# Tuning a minibinder against a CAP domain-containing protein

The target was a CAP domain-containing protein from Phyllobacteriaceae.

Target sequence: MIARRALVLGGGATLLAGCTSLDALFGSLDLPADVVTRKALGQINDLRRSQGLDPVRPDRAAERAALDAARTMARRGRMEHGDFLTRVRRNGVDGGAAENIARGQPDVETVMTVWIRSSGHRRNMLGDFSGLGVAVARNPDTDNRPYWAMVLTT

Starting binder: ESEEEYDEEYKKEFEEFLEKYDDMFEEIEKLMEKKGPEEFFAQLVALLREKKIPPKSALMFMDMVQSEFADDEEFEELYEEYYEELEEEAEEE

The predicted pose of the binder on its target:
């Protein structure tokens, strides 16, 4: 039935569609977030090279997992790994993985410096991994602090 | 108050913080390796107070250690309570 009706859309009538309708449509969008993996490569791969390790490269599953982590933390307004294994598997990570998280740093360079100076986080960055994902998310409705996640994959 | 000016000022202060307190990071790392979350937090707060670290610098120390005991609900509660205290103190300066 829909295919049998040719509706002529009157241009003049469409200009008054309410902005309220657009607000309702966009009210369910995911939190503001960015995948910033390529901005992180210099610092992590300089570190890895200094230790004789092969570089990591962007990995889409790792990026999805990092974005998922960052958004989850921003939504809840707290630092957590949560159910890490379930999250990485649902984002398509099939092998081994590790994760670093942070809150509050203003940019990628700063958060990478914090992770590199921490022995536990640095140990993850020097693991037997080839894939990388790094993401950041904010939520103005909780604390509006940036939440960062790095996911490393085999 | 541009966002870029704020970010540049923060980066300069953070770099100065790292240089100024370089010897303390090693001490804090030793605490993290040897203590559970509650003992680490108590000793971290005691160390920051003993050394009379200014509130703005103490906030940066908190940023450096925030994820060590992620998923520990008591640690997160203690962390956020102290973080709010430091923010209030930093505003009074």
């Amino acid at each position: 039935m829909i295919a049998r009706r040719a509706l002529v859309l009157g241009g003049g009538a469409t200009l008054l569609a309410g902005c309220t309708s657009l607000d309702a449509l966009f009210g369910s969008l995911d939190l503001p977030a960015d995948v910033v993996t390529r901005k992180a490569l210099g610092q992590i791969n300089d570190l890895r090279r200094s230790q004789g390790l092969d570089p990591v490269r962007p990995d889409r599953a790792a990026e999805r997992a990092a974005l998922d982590a960052a958004r989850t933390m921003a939504r809840r307004g707290r630092m957590e790994h949560g159910d890490f294994l379930t999250r990485v598997r649902r984002n398509g990570v099939d092998g081994g993985a590790a994760e670093n998280i942070a809150r509050g740093q203003p940019d990628v360079e700063t958060v990478m410096t914090v992770w590199i100076r921490s022995s536990g986080h640095r140990r993850n960055m020097l693991g037997d991994f080839s894939g990388l994902g790094v993401a950041v998310a904010r939520n103005p409705d909780t604390d509006n602090r940036p939440y960062w996640a790095m996911v490393l994959t085999t | 108050e541009s966002e870029e000016e704020y970010d540049e000022e923060y980066k300069k202060e953070f770099e100065e913080f790292l240089e100024k307190y370089d010897d303390m990071f090693e001490e804090i790392e030793k605490l993290m390796e040897k203590k559970g979350p509650e003992e680490f937090f108590a000793q971290l707060v005691a160390l920051l107070r003993e050394k009379k670290i200014p509130p703005k610098s103490a906030l940066m120390f908190m940023d450096m250690v925030q994820s060590e005991f992620a998923d520990d609900e008591e640690f997160e509660e203690l962390y956020e309570e102290y973080y709010e205290e430091l923010e209030e103190e930093a505003e009074e300066e």

All structures and binding outcomes here were computed predictions, not measurements.

## Design 1: D22S

Binder D22, on helix 1, formed a salt bridge with target R117. According to the prediction, D22S made the binder about as good at holding the target as before, so the starting design remained the current lead. Serine made no lasting contact, suggesting that this salt bridge was dispensable on its own.

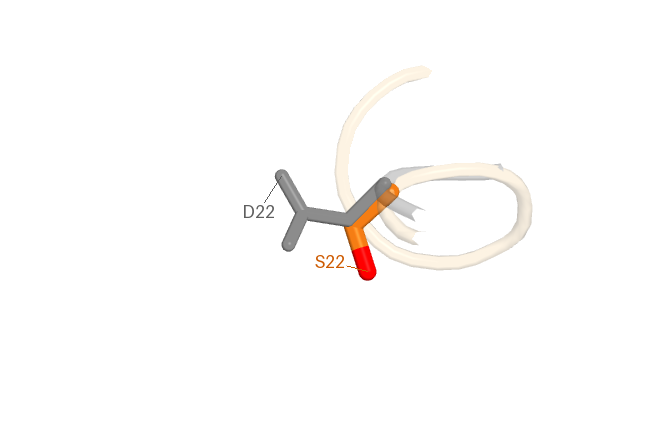
D22S, with the old side chain gray and the new one orange; target residues, blue in close-ups, are too distant to appear here. Only one of the repeated predictions is pictured each time, with dashes for its possible hydrogen bonds; the text goes by what most predictions agree on, which may be fewer bonds.

## Design 2: D7S

Earlier on helix 1, D7 only grazed target P106. The predicted verdict on D7S was neutral, and the mutation was dropped. The serine gained a hydrogen bond to target D107, but apparently added little, perhaps because water can satisfy the same groups.

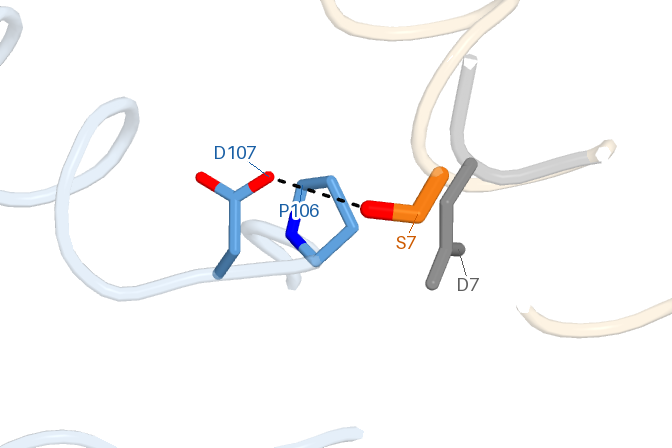
D7S beside target P106 and D107.

## Design 3: E33L

Binder E33, also on helix 1, had no stable partner on the target. Once E33L was introduced, the modelled interaction persisted essentially unaltered, and the current lead stood. Leucine found no partner either, so its hydrophobic surface probably went unused.

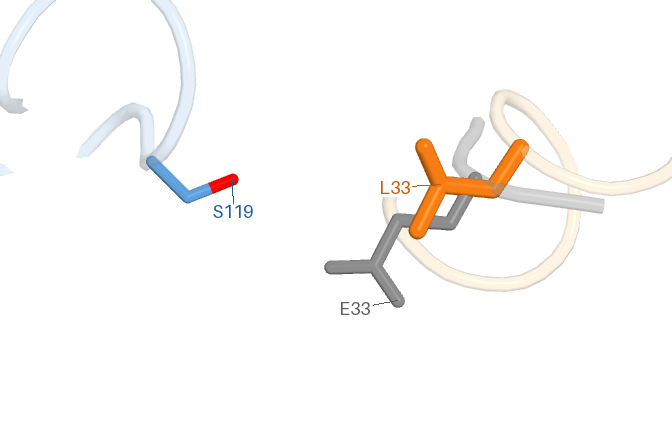
E33L near target S119.

## Design 4: K11E, M64L, A70I and D71N

Binder K11 brushed target E109, and M64 rested on target V114 and R117. In the binder's loop, A70 skimmed the surface, while D71 hydrogen-bonded to the backbone of target H81 and G82.

With all four mutations applied, binding was expected to drop sharply, and they were discarded. No reliable pose emerged, leaving the cause unresolved.

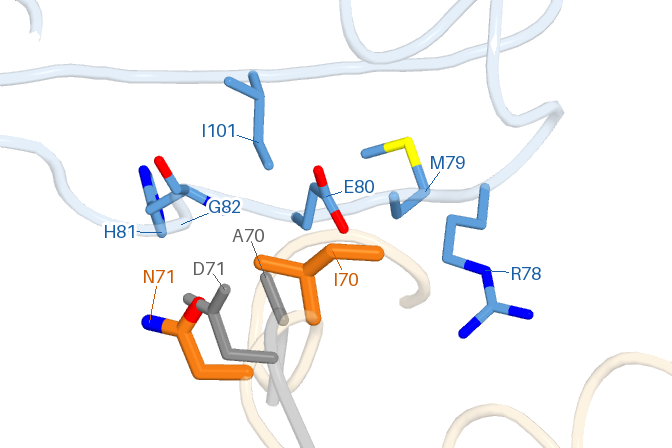
A70I and D71N overlaid on the earlier pose, beside target R78 through G82 and I101.

## Design 5: F14M, F25Y, E29A and E76D

Binder F14 lay against target T110, T113 and V114, and F25 against target R117. Binder E29 hydrogen-bonded to target S119, and E76 paired with target R103.

The prediction was that these mutations made the binder far worse at holding the target, so none was kept. The binder could not be placed with confidence, and no single change could be blamed.

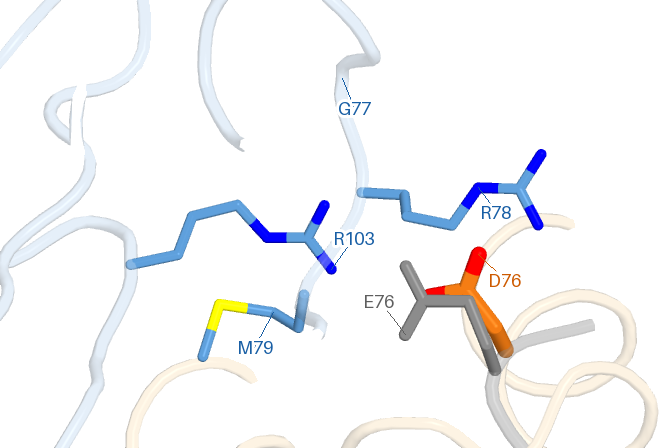
E76D with target G77, R78, M79 and R103.

## Design 6: Q66S

On helix 3, Q66 pressed against target M79, A102 and R103, hydrogen-bonding to target Q105 and the R103 backbone. The computed verdict on Q66S was a gain, and this became the current lead.

Serine hydrogen-bonded to target R103. Binder D63 also settled against that arginine and F14 reached target Q105 and P106, although binder S67 lost its bond to target H121. A shorter side chain may have let the surrounding surfaces fit more comfortably.

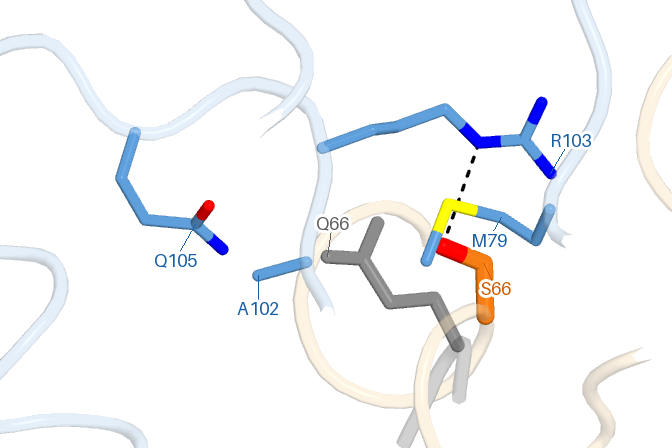
Q66S among target M79, A102, R103 and Q105.

## Design 7: Y6F

Y6, near the start of helix 1, made no persistent target contact. With Y6F in place, the predicted interaction stayed about the same, and the tyrosine was retained. Phenylalanine was equally disengaged, so the missing hydroxyl probably had no interface role here.

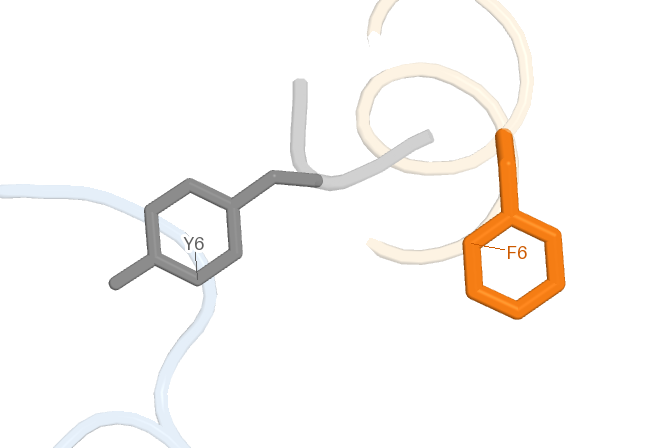
Y6F, with the old binder overlaid on the new pose and no target residue nearby.

## Design 8: F14L

In the current lead, the helix 1 residue F14 covered target Q105, P106 and T110. When F14L was applied, predicted binding went down, and the design was set aside.

Leucine touched target T110 and V114 instead. Binder D63 lost contact with target G104, and binder Y79 lost a hydrogen bond to target R103. In this sequence, the larger ring may have helped to seat the binder.

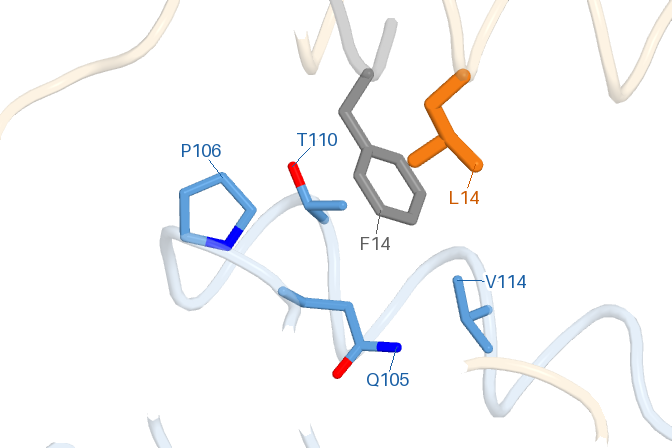
F14L against target Q105, P106, T110 and V114.

## Design 9: E29L, E33D, S67Q and D71E

Binder E29 hydrogen-bonded to target S119, which E33 just reached. Binder S67 sat on target A102, and D71 gripped the target loop from M79 to G82. As modelled, the four mutations made the binder much worse at holding the target, and they were rejected.

E71 preserved the loop contacts, Q67 moved onto target H121, and L29 and D33 had no steady partners. Leucine's side chain cannot hydrogen-bond, so losing target S119 was one plausible cause.

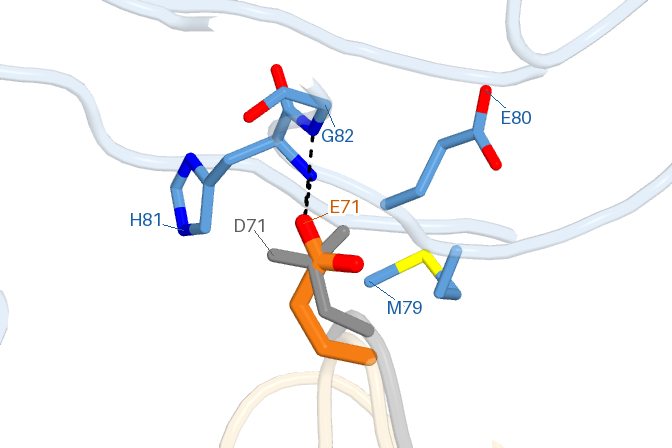
D71E beside target M79, E80, H81 and G82.

## Design 10: D22N, E29K, A70M and E73P

Binder D22 and E29 held target R117 and S119, while A70 and E73 lightly touched the target loop containing R78 and M79. The predicted verdict on this set was a large loss, leaving the current lead in place.

There was no trustworthy pose to inspect. Removing negative charge near target R117 could have hurt, as could restricting the binder's backbone with proline.

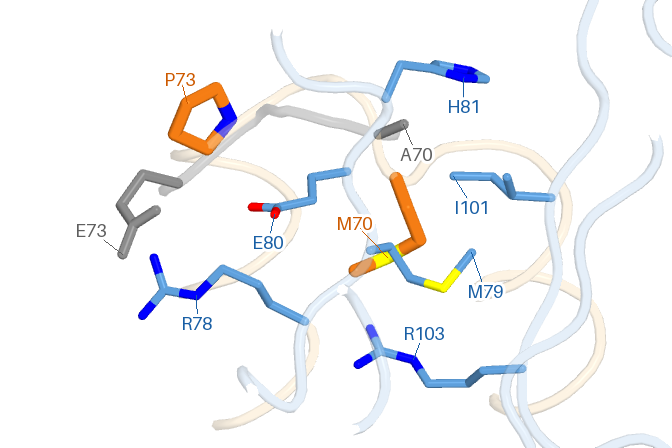
A70M and E73P overlaid on the earlier pose, with target R78 through H81, I101 and R103.

## Design 11: M62L

M62, on helix 3, did not consistently touch the target. After M62L was introduced, the computed interaction held roughly level, and the mutation was not adopted. Leucine also stayed out of the interface, and the contact changes elsewhere seemed to matter little overall.

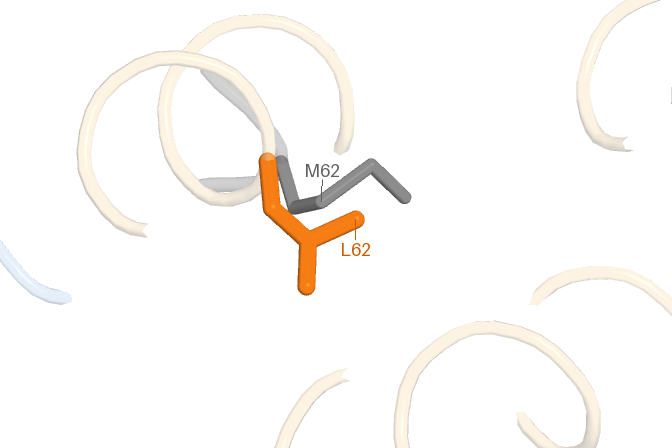
M62L, with no target residue close enough to show.

## Design 12: Y6V, E29R, A70G and Y83F

Binder Y6 had no regular partner, E29 bonded to target S119, A70 grazed the surface around target M79, and Y83 leaned on target R145. With these mutations applied, binding was predicted to fall steeply, so none went forward.

The pose shifted. Binder R29 lost hold of target S119, and the other new residues made only glancing contacts. Arginine might have been repelled by target R117, and glycine might have loosened the binder's loop.

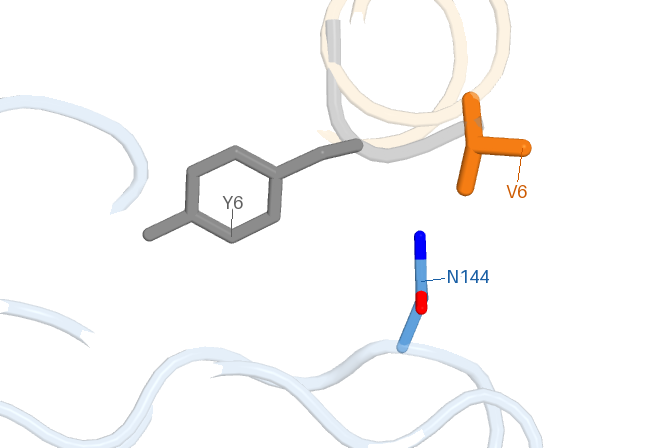
Y6V near target N144, with the old binder overlaid on the new pose.

## Design 13: Y6F, S67I, D71S and E73K

Binder S67 touched target A102, and D71 bonded to the backbone of target M79, H81 and G82. Binder E73 brushed target R78, while Y6 was unengaged. By the prediction, these mutations left the binder far less able to hold the target, and the current lead stayed.

I67 contacted target A102, V114 and H121, but S71 kept only the bond to target H81. Binder F6 and K73 made little or no contact. A weaker grip on the loop may have outweighed the added packing.

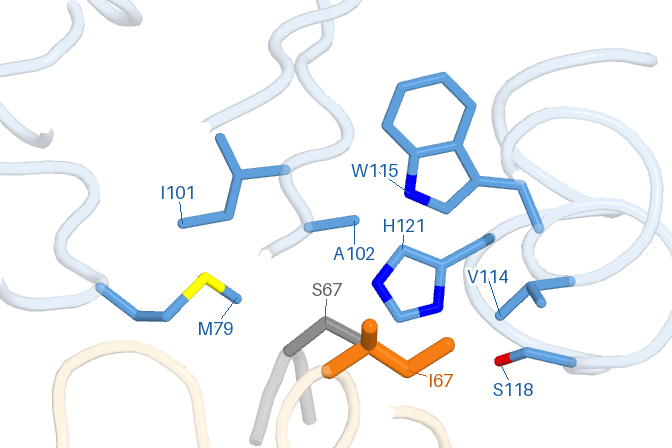
S67I among target residues including A102, V114 and H121.

## Design 14: E68D

On helix 3, E68 hydrogen-bonded to target S118. The modelled verdict on E68D was neutral, and glutamate stayed. The shorter aspartate scarcely reached target S118 and H121, suggesting that the bond had contributed little.

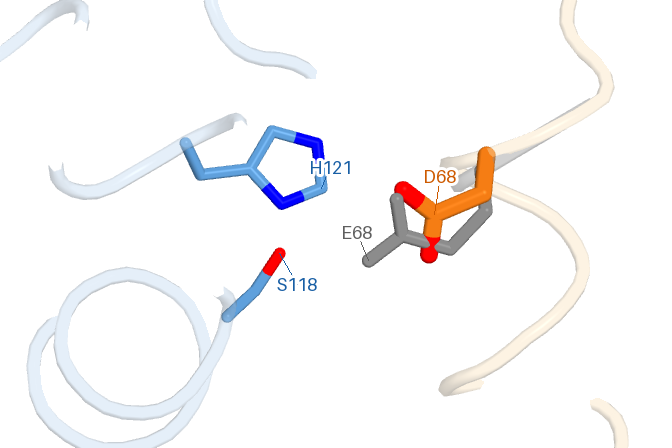
E68D beside target S118 and H121.

## Design 15: D7N, F25L, E26D and E73D

Binder F25 rested on target R117, while neighboring E26 had no stable contact. Binder D7 and E73 only skimmed target P106 and R78, respectively. Once these mutations were introduced, the predicted interaction strengthened, and this became the current lead.

D26 formed a salt bridge with target R117, as did D73 with target R78. Binder L25 maintained the packing, and N7 remained peripheral. The shorter acids may have met the arginines at better angles, though no mutation was tested alone.

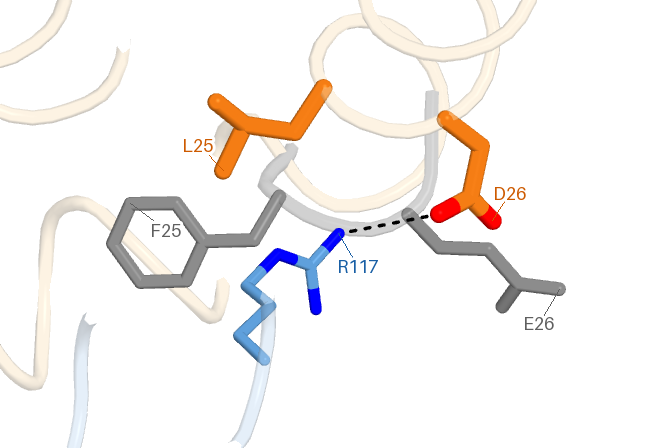
F25L and E26D around target R117.

## Design 16: F14L, E38K and E92A

Binder F14 now lay on target T110, T113 and V114, while E38 on helix 2 and E92 on helix 4 had no lasting target contacts. With the three mutations applied, predicted binding went up, and all were carried into the current lead.

L14 kept the same partners, and K38 and A92 stayed unengaged. Binder Y6 and N7 settled onto target P106 and D107, and E29 gained a salt bridge to target R117. F14L alone had hurt in design 8, so either the intervening mutations made leucine a better fit or the two charge changes compensated for it.

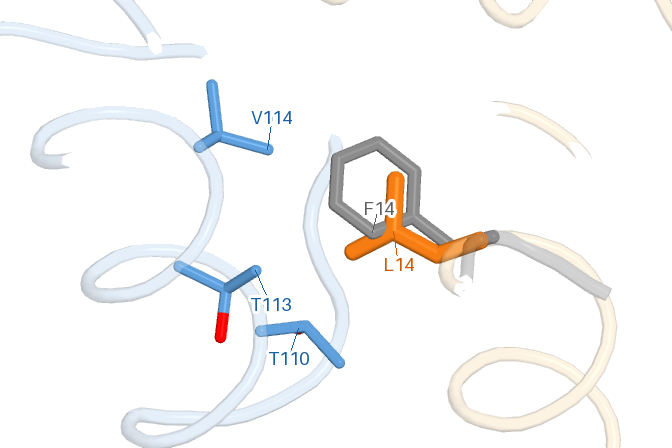
F14L against target T110, T113 and V114, with the old binder overlaid on the new pose.

## Design 17: P55T

P55, on helix 3, had no steady contact with the target. According to the prediction, P55T made the binder far worse at holding on, so proline was retained.

Threonine made no contact either, yet binder L14 came away from target T110, T113 and V114. Local contacts did not explain this, but the rigid proline may have helped to position the helices.

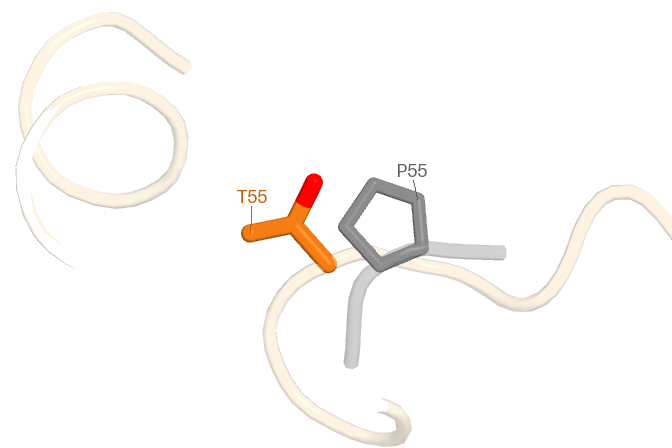
P55T, with no target residue within view.

## Design 18: E3Y, D22R, S67N and D72W

Binder D22 paired with target R117, and S67 touched target I101 while bonding to H121. Binder D72 grazed target R78, and E3 had no partner. The computed verdict on the combination was a heavy loss, and it was discarded.

Y3 and N67 found hydrogen bonds to target P106 and H81, respectively, but R22 and W72 made no stable contacts, and binder E29 lost its salt bridge to target R117. Since D22S had been tolerated, charge repulsion was a likelier contributor than simply losing the aspartate.

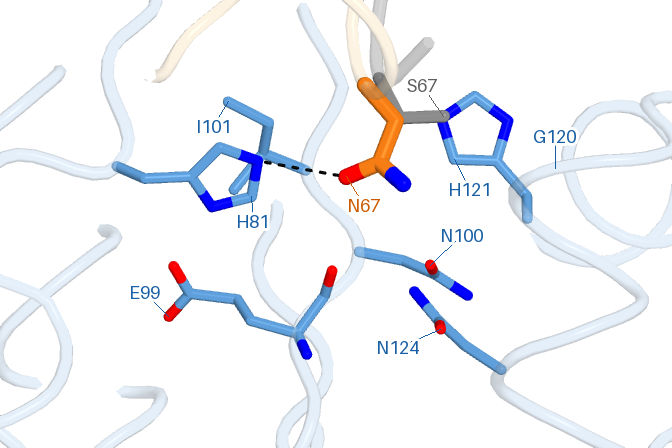
S67N near target H81, I101 and H121, with the old binder overlaid on the new pose.

## What this target wants from a binder

The best design was design 16, predicted to bind far better than the start, with a confidently modelled interface. It carried D7N, F14L, F25L, E26D, E38K, Q66S, E73D and E92A.

Final binder: ESEEEYNEEYKKELEEFLEKYDDMLDEIEKLMEKKGPKEFFAQLVALLREKKIPPKSALMFMDMVSSEFADDDEFEELYEEYYEELEEEAEAE

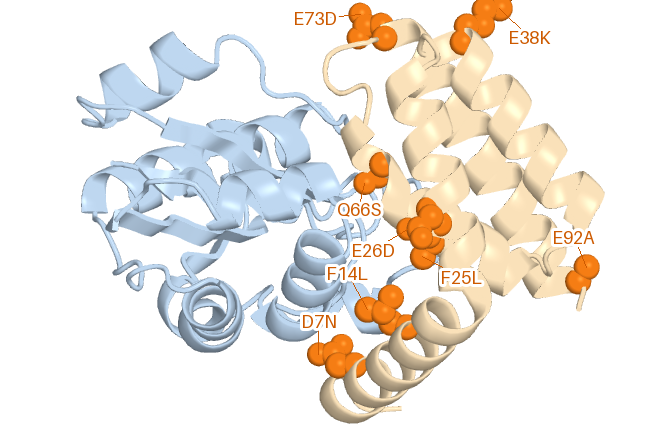
The final complex, with the target pale blue, the binder pale orange and the mutated side chains as orange spheres.

The predictions favored acids facing the target's arginines. Binder D22, D26 and E29 surrounded target R117, while binder D73, E76 and E80 paired with the patch formed by target R78, R103 and R145. Hydrophobic side chains at binder positions 10, 14, 25 and 64 covered the target helix from T110 to R117, although the best size at 14 appeared to depend on context.

Short polar residues were favored elsewhere: serine at binder position 66, the only gain traced to a single mutation, serine at 67 beside target H121, and aspartate at 71 against the backbone of target H81 and G82.

The predictions argued against replacing binder P55 with threonine and, less directly, against placing positive charge near target R117. Every design that changed binder E29, S67, A70 or D71 also fared far worse, but always alongside other mutations, so those residues are worth preserving without being proven essential.